Student: The target is the chemotaxis protein CheW from Oscillatoriales: MLMLLFYVGKERYCVGAERVVEIIPMVALRKVAQAPEWVAGLFNYRGAIVPAIDLCCLLQSRPCVSALSTRMIVVNYWDEVGGSEQLFALIAERVTETLSREAMADMSMAMSLDNPPYLGEIVTDVQGMIQILRVEELGRIYRGKYLLPKGE

The starting minibinder is: MKLTLTDYDDAYEVDVEAYSKRRGRVERLRLRFKKSAISRNPRERRKLINLAFEWAIRRIRRAQ

This is the structural model for those sequences.
């Protein structure tokens, strides 16, 4: 199983590569009124209107830096309610490589804090810690709170 | 903030504790590595342990 590795600040994250549609440069985003900070906006992706999530806002309470290395990771999400695939983009500060999930060592983590459902397992390689993100859970949290109106 | 490293026979455990005024309690994060799953080189082990402490400190501070 391949994982796409990327950075938010100094921290490494990954998602299942099977969820990744494309990695593109930053594009202009249309703001969504009354959406939380981590909803960066909407953009036209090949004719579809797609929301973008700022992972720096979501994970570190700051916007991603405006740099050439900042990318949009277009991912798919199965919308159980509508019975369709939906697209959204993840904004991250550096996208690096794909790694085999099997080459990563699992570690057990115990916290007294509630972990948001989109934070998956933590794994390690020789460079340190990697936080797995659950794309499905990101889609559910966005859909549950900031659902785009049907046919809009 | 209290930082503890425990060296078990088969694992290391990195433990970070901090009092959260917002939650009125001690928050704790523990990371456990099996020794069989990491490098046997002592310098590389120390480096990974240090990275784990730094990561855990950042995570617990963001939760406060």
């Amino acid at each position: 199983m391949l994982m796409l590795l990327f950075y938010v600040g100094k921290e490494r994250y990954c998602v299942g590569a099977e969820r990744v549609v494309e990695i593109i440069p930053m594009v202009a985003l249309r703001k969504v009124a009354q959406a939380p900070e981590w909803v960066a906006g909407l953009f036209n992706y090949r004719g579809a209107i797609v929301p973008a999530i700022d992972l720096c806002c979501l994970l570190q309470s700051r916007p991603c830096v405006s740099a050439l290395s900042t990318r949009m990771i277009v991912v798919n999400y199965w919308d159980e309610v509508g019975g369709s695939e939906q697209l959204f983009a993840l904004i991250a500060e550096r996208v690096t490589e794909t790694l085999s999930r099997e080459a990563m060592a699992d570690m057990s983590m115990a916290m007294s804090l509630d972990n948001p459902p989109y934070l998956g397992e933590i794994v390690t390689d020789v460079q340190g810690m990697i936080q797995i993100l659950r794309v499905e859970e990101l889609g559910r949290i966005y859909r549950g709170k900031y659902l785009l109106p049907k046919g809009e | 903030m209290k930082l503890t490293l425990t060296d078990y026979d088969d694992a290391y455990e990195v433990d970070v504790e901090a009092y959260s005024k917002r939650r009125g309690r001690v928050e704790r994060l523990r990371l456990r590595f099996k020794k069989s799953a990491i490098s046997r080189n002592p310098r590389e082990r120390r480096k990974l342990i240090n990275l784990a402490f730094e990561w855990a400190i950042r995570r617990i501070r963001r939760a406060q």

Tutor: Every structure and binding change here is a computational prediction, with nothing measured in the lab.

Student: What happens on changing the binder's alanine 52 to arginine?

Tutor: Predicted binding is much weaker. Ala52, on the binder's helix, only grazes the target's Met129. The mutant has no reliable pose, but a long, charged side chain probably suits this greasy spot poorly.

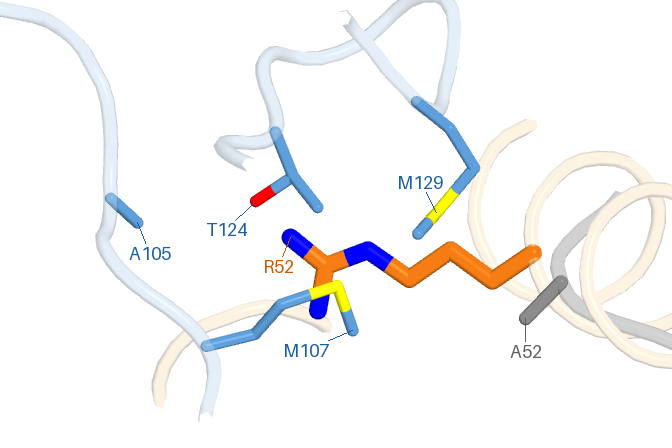
Alanine 52 to arginine, overlaid on the earlier pose near Met107 and Met129, with the old side chain gray, the new orange and target residues blue. These views use one predicted model apiece and draw its polar contacts as dashes; the description keeps to bonds found in a majority of the models.

Student: And tryptophan 55 to asparagine?

Tutor: Predicted affinity decreases sharply. Trp55 lies against the target's Met109, Ile122 and Met129. No dependable pose emerges with asparagine, which is presumably too small and polar to cover that hydrophobic patch.

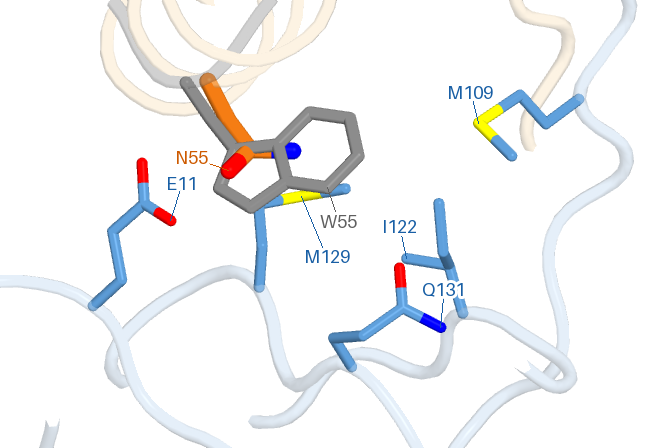
Tryptophan 55 to asparagine, overlaid on the earlier pose near Met109, Ile122 and Met129.

Student: What about leucine 48 to proline with leucine 51 to methionine?

Tutor: Predicted binding is weaker. Both leucines brush the target around Gly128, and the mutant's placement is uncertain. Proline may disturb the helix, though the two effects can't be separated.

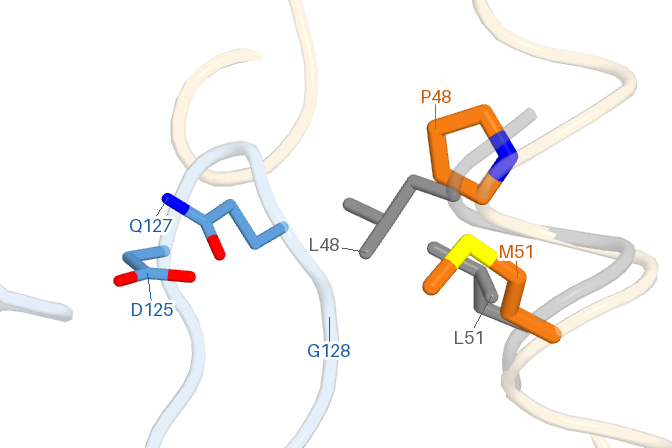
Leucine 48 to proline and leucine 51 to methionine, near Asp125, Gln127 and Gly128.

Student: How does arginine 28 to tryptophan fare?

Tutor: Predicted affinity increases greatly, and this becomes the template. Position 28, on the binder's third strand, keeps its backbone hydrogen bonds to the target's Ser112, while the new ring rests on Ala110, Met111 and Ser112. That added surface seems to outweigh the binder's Arg59 losing its hydrogen bond to the target's Gln131.

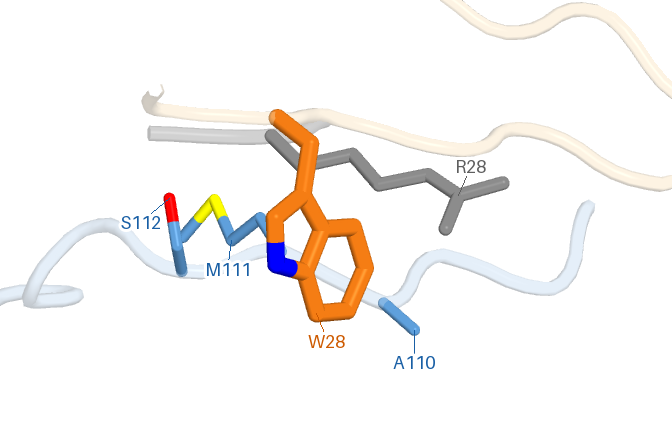
Arginine 28 to tryptophan, beside Ala110, Met111 and Ser112.

Student: Suppose we change alanine 52 to methionine?

Tutor: Predicted binding is stronger, so Met52 is carried forward. Where alanine hardly reached Met129, methionine nestles against the target's Met107, Thr124 and Met129. The site apparently accepts length when the side chain is flexible and nonpolar, unlike charged arginine.

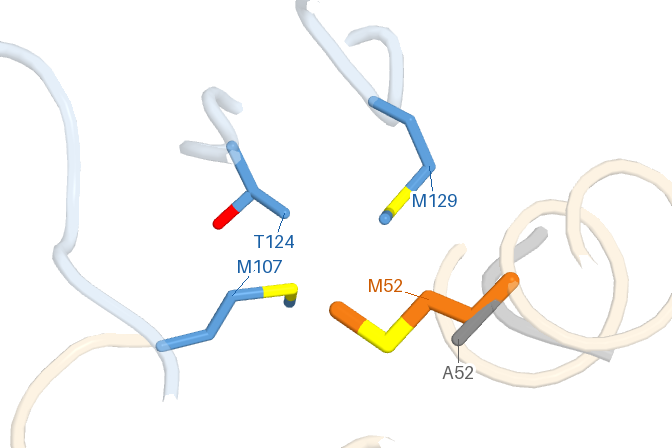
Alanine 52 to methionine, among Met107, Thr124 and Met129.

Student: And phenylalanine 33 to methionine?

Tutor: Predicted affinity is about the same, and the template stands. Methionine keeps this strand position's contact with the target's Met107 and adds Thr124, but the binder's Met52 loses Thr124 and Met129, perhaps cancelling any gain.

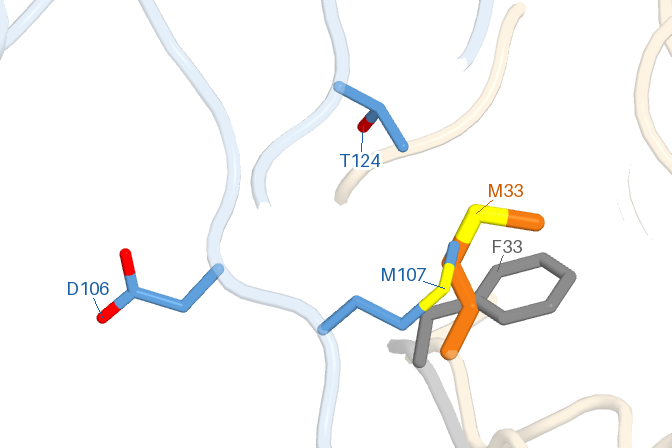
Phenylalanine 33 to methionine, near Met107 and Thr124.

Student: What of alanine 37 to serine plus leucine 51 to glutamine?

Tutor: Predicted binding hardly moves, so neither is kept. Loop residue 37 skims the target's Ala105 either way. Position 51 trades contact with the target's Gly128 for a hydrogen bond to the Gln127 backbone, while the binder's Phe33 and Met52 lose some packing.

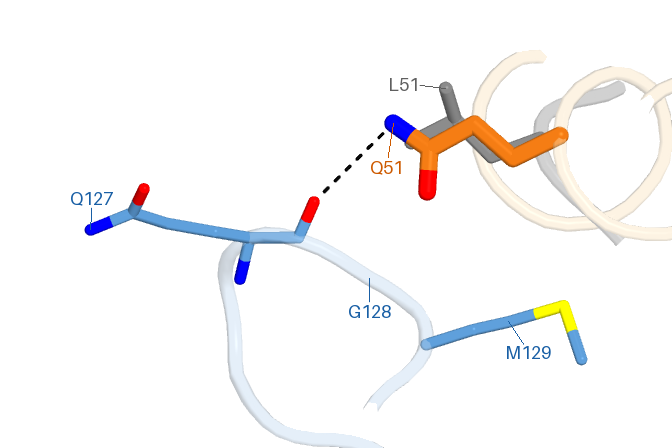
Leucine 51 to glutamine, beside Gln127 and Gly128.

Student: What does tryptophan 28 to asparagine do?

Tutor: It makes predicted binding far weaker. The backbone bonds to the target's Ser112 survive, but the packing across Ala110 to Ser112 disappears, suggesting that strand pairing can't replace the ring.

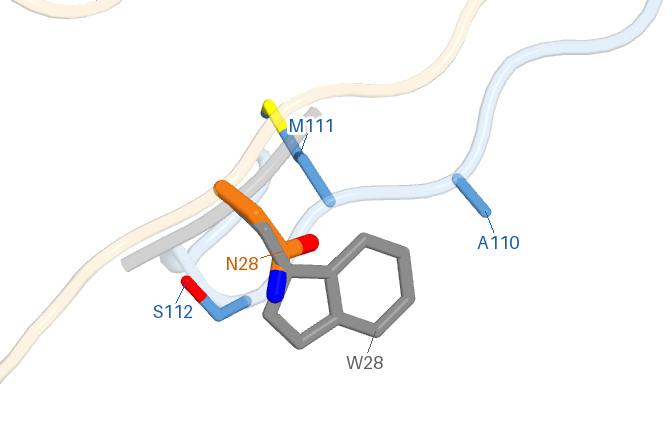
Tryptophan 28 to asparagine, beside Ala110, Met111 and Ser112.

Student: And isoleucine 60 to valine?

Tutor: Predicted affinity is essentially unchanged, and Ile60 stays. Either side chain only just reaches the target's Leu113 from the helix, so trimming it probably costs little.

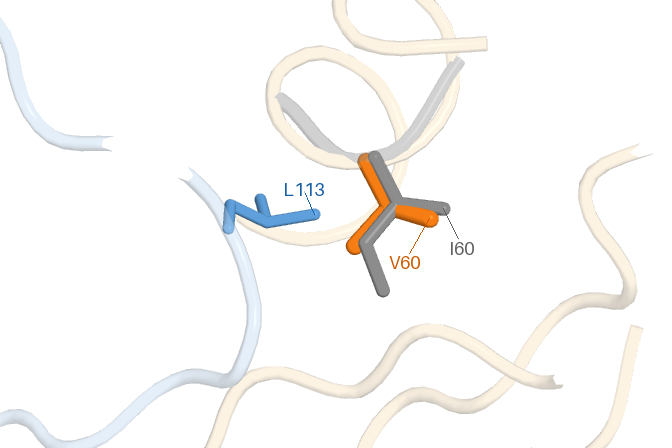
Isoleucine 60 to valine, near Leu113.

Student: How about leucine 48 to tyrosine?

Tutor: Predicted binding stays level, so the template keeps leucine. Leucine made glancing contact, whereas tyrosine hydrogen-bonds to the target's Thr124 and the Asp125 backbone and leans on Val126 and Gly128. The contacts don't explain why this brings no benefit.

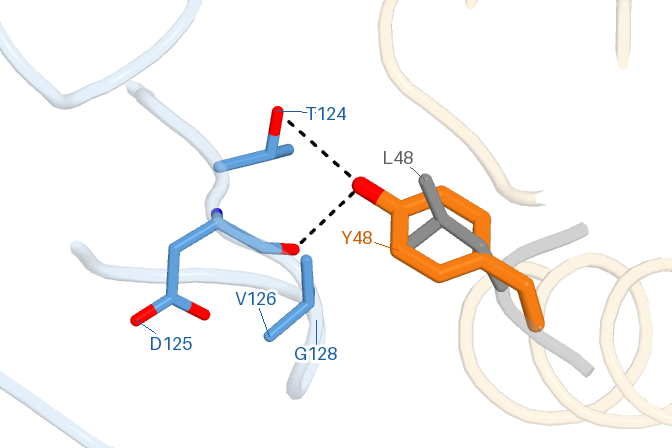
Leucine 48 to tyrosine, with Thr124, Asp125, Val126 and Gly128.

Student: And arginine 30 to tyrosine?

Tutor: Predicted affinity decreases. Both residues pair with the target's Ala110 through the backbone, so the contacts offer no reason. Losing the positive charge might matter, but that is a guess.

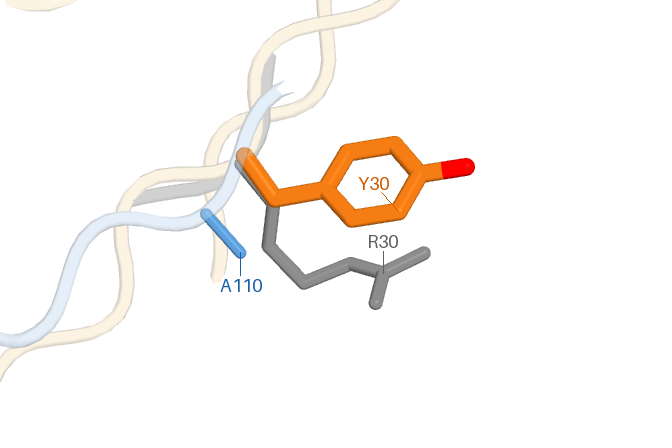
Arginine 30 to tyrosine, opposite Ala110.

Student: What follows from tryptophan 28 to leucine?

Tutor: A large decrease in predicted affinity. Leucine preserves the backbone bonds to the target's Ser112 but not the packing on Ala110 to Ser112. Being hydrophobic seems insufficient without the ring's breadth.

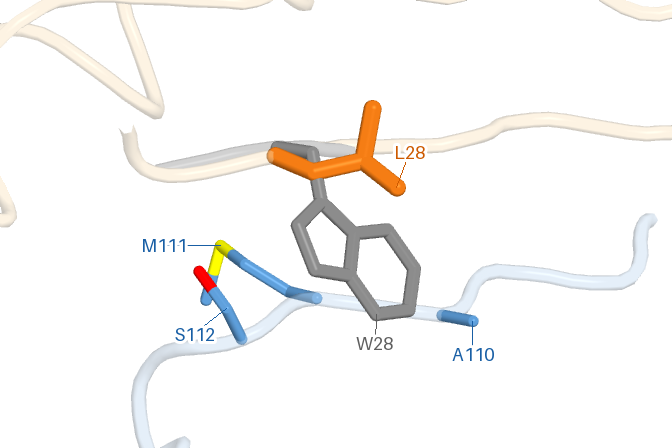
Tryptophan 28 to leucine, beside Ala110, Met111 and Ser112.

Student: And tryptophan 28 to valine together with leucine 29 to methionine?

Tutor: Predicted binding is much weaker. Valine also forfeits the ring's packing, while position 29 shifts from the target's Met109 and Met111 to Met111 and Leu113. The earlier mutants make losing tryptophan a likely cause, but Met29 may contribute.

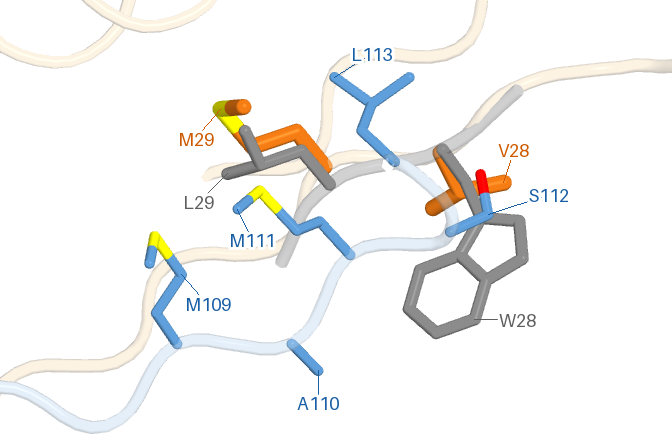
Tryptophan 28 to valine and leucine 29 to methionine, along Met109 to Leu113.

Student: What about glutamate 27 to isoleucine with leucine 51 to glutamine?

Tutor: Predicted affinity increases, and both changes enter the template. Strand position 27 gives up a hydrogen bond to the target's Ser112 but stays against Leu113, a natural partner for isoleucine. Gln51 again swaps Gly128 contact for a bond to the target's Gln127 backbone. The binder's Phe33 gains the target's Ala105 and Asp106, while Met52 loses Thr124 and Met129. Neither change appears alone, so the credit belongs to the pair.

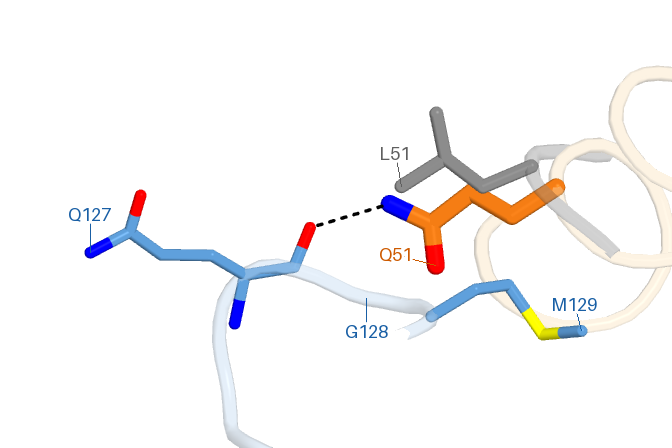
Leucine 51 to glutamine, with Gln127, Gly128 and Met129.

Student: And arginine 25 to glutamate with tryptophan 28 to phenylalanine?

Tutor: Predicted affinity decreases steeply. Phenylalanine retains tryptophan's contacts, but Glu25 loses arginine's faint touch on the target's Ser112 and Leu113, and the binder's Phe33 slips off Ala105, Asp106 and Thr124. The smaller ring, the charge reversal or both could be responsible.

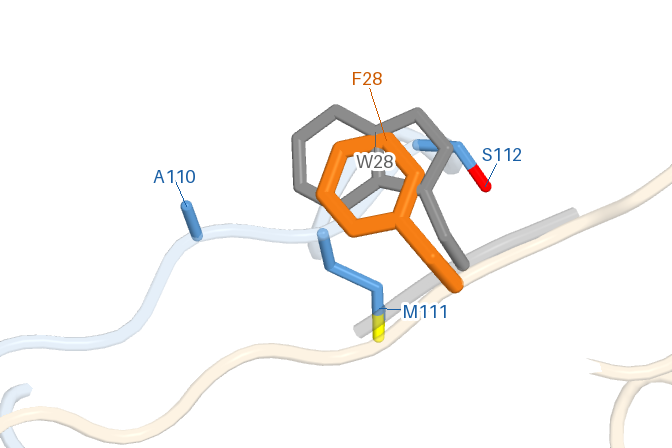
Tryptophan 28 to phenylalanine, beside Ala110, Met111 and Ser112.

Student: How does arginine 30 to isoleucine plus leucine 31 to methionine turn out?

Tutor: Predicted binding is far weaker. Ile30 keeps the backbone pairing with the target's Ala110, and Met31 adds Met129 to leucine's partners, Met107 and Met109. The binder's Phe33 loses Ala105 and Asp106, but the contacts hardly explain so large a drop. Replacing Arg30 hurt before, so it is a suspect.

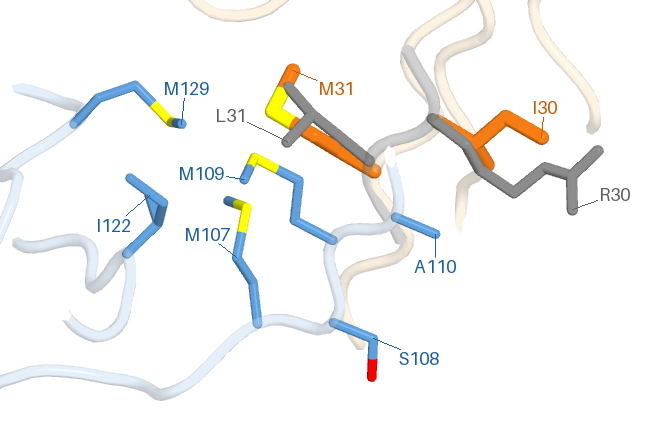
Arginine 30 to isoleucine and leucine 31 to methionine, near Met107, Met109, Ala110 and Met129.

Student: And phenylalanine 33 to methionine on the current template?

Tutor: Predicted affinity barely differs, and Phe33 stays. Methionine holds on to the target's Met107 and Thr124 while releasing Ala105 and Asp106, so those outer contacts may count for little.

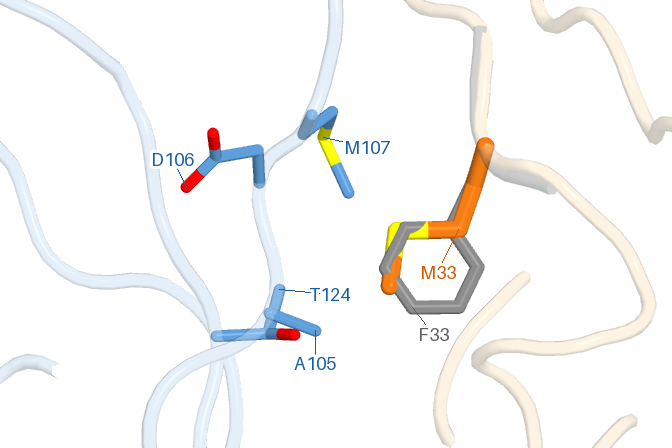
Phenylalanine 33 to methionine, near Ala105, Asp106, Met107 and Thr124.

Student: Which design comes out best?

Tutor: The template carrying Ile27, Trp28, Gln51 and Met52, with a confidently modelled interface and much stronger predicted binding than the start: MKLTLTDYDDAYEVDVEAYSKRRGRVIWLRLRFKKSAISRNPRERRKLINQMFEWAIRRIRRAQ

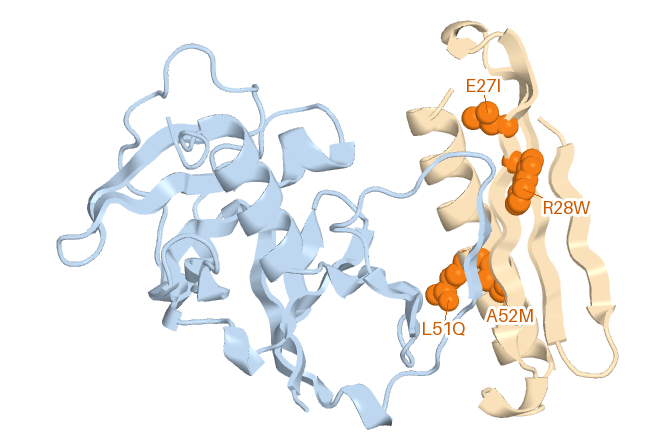
The final complex, with the target pale blue, the binder pale orange and the changed side chains as orange spheres.

Student: So what does this target want from a binder?

Tutor: The predictions favor a strand whose backbone at positions 28, 30 and 32 pairs with the target's Ser112, Ala110 and Ser108. Position 28 does best with tryptophan, and arginine is preferred at 30. Nonpolar Leu29, Leu31 and Phe33 cover the target's methionines, with methionine also acceptable at 33.

On the helix, they favor bulky Trp55 over the target's Met109, Ile122 and Met129, and flexible, nonpolar Met52 against Met107. Ile27 and Gln51 help as a pair. The binder's Arg58 and Arg62 form salt bridges with the target's Glu11, and Arg59 bonds to Gln131, though no mutant tests these arginines.

The predictions argue against smaller side chains at 28, asparagine at 55, arginine at 52, replacing Arg30 and, less certainly, proline in the helix. Extra contacts at the rim, like those of Tyr48, need not increase predicted affinity.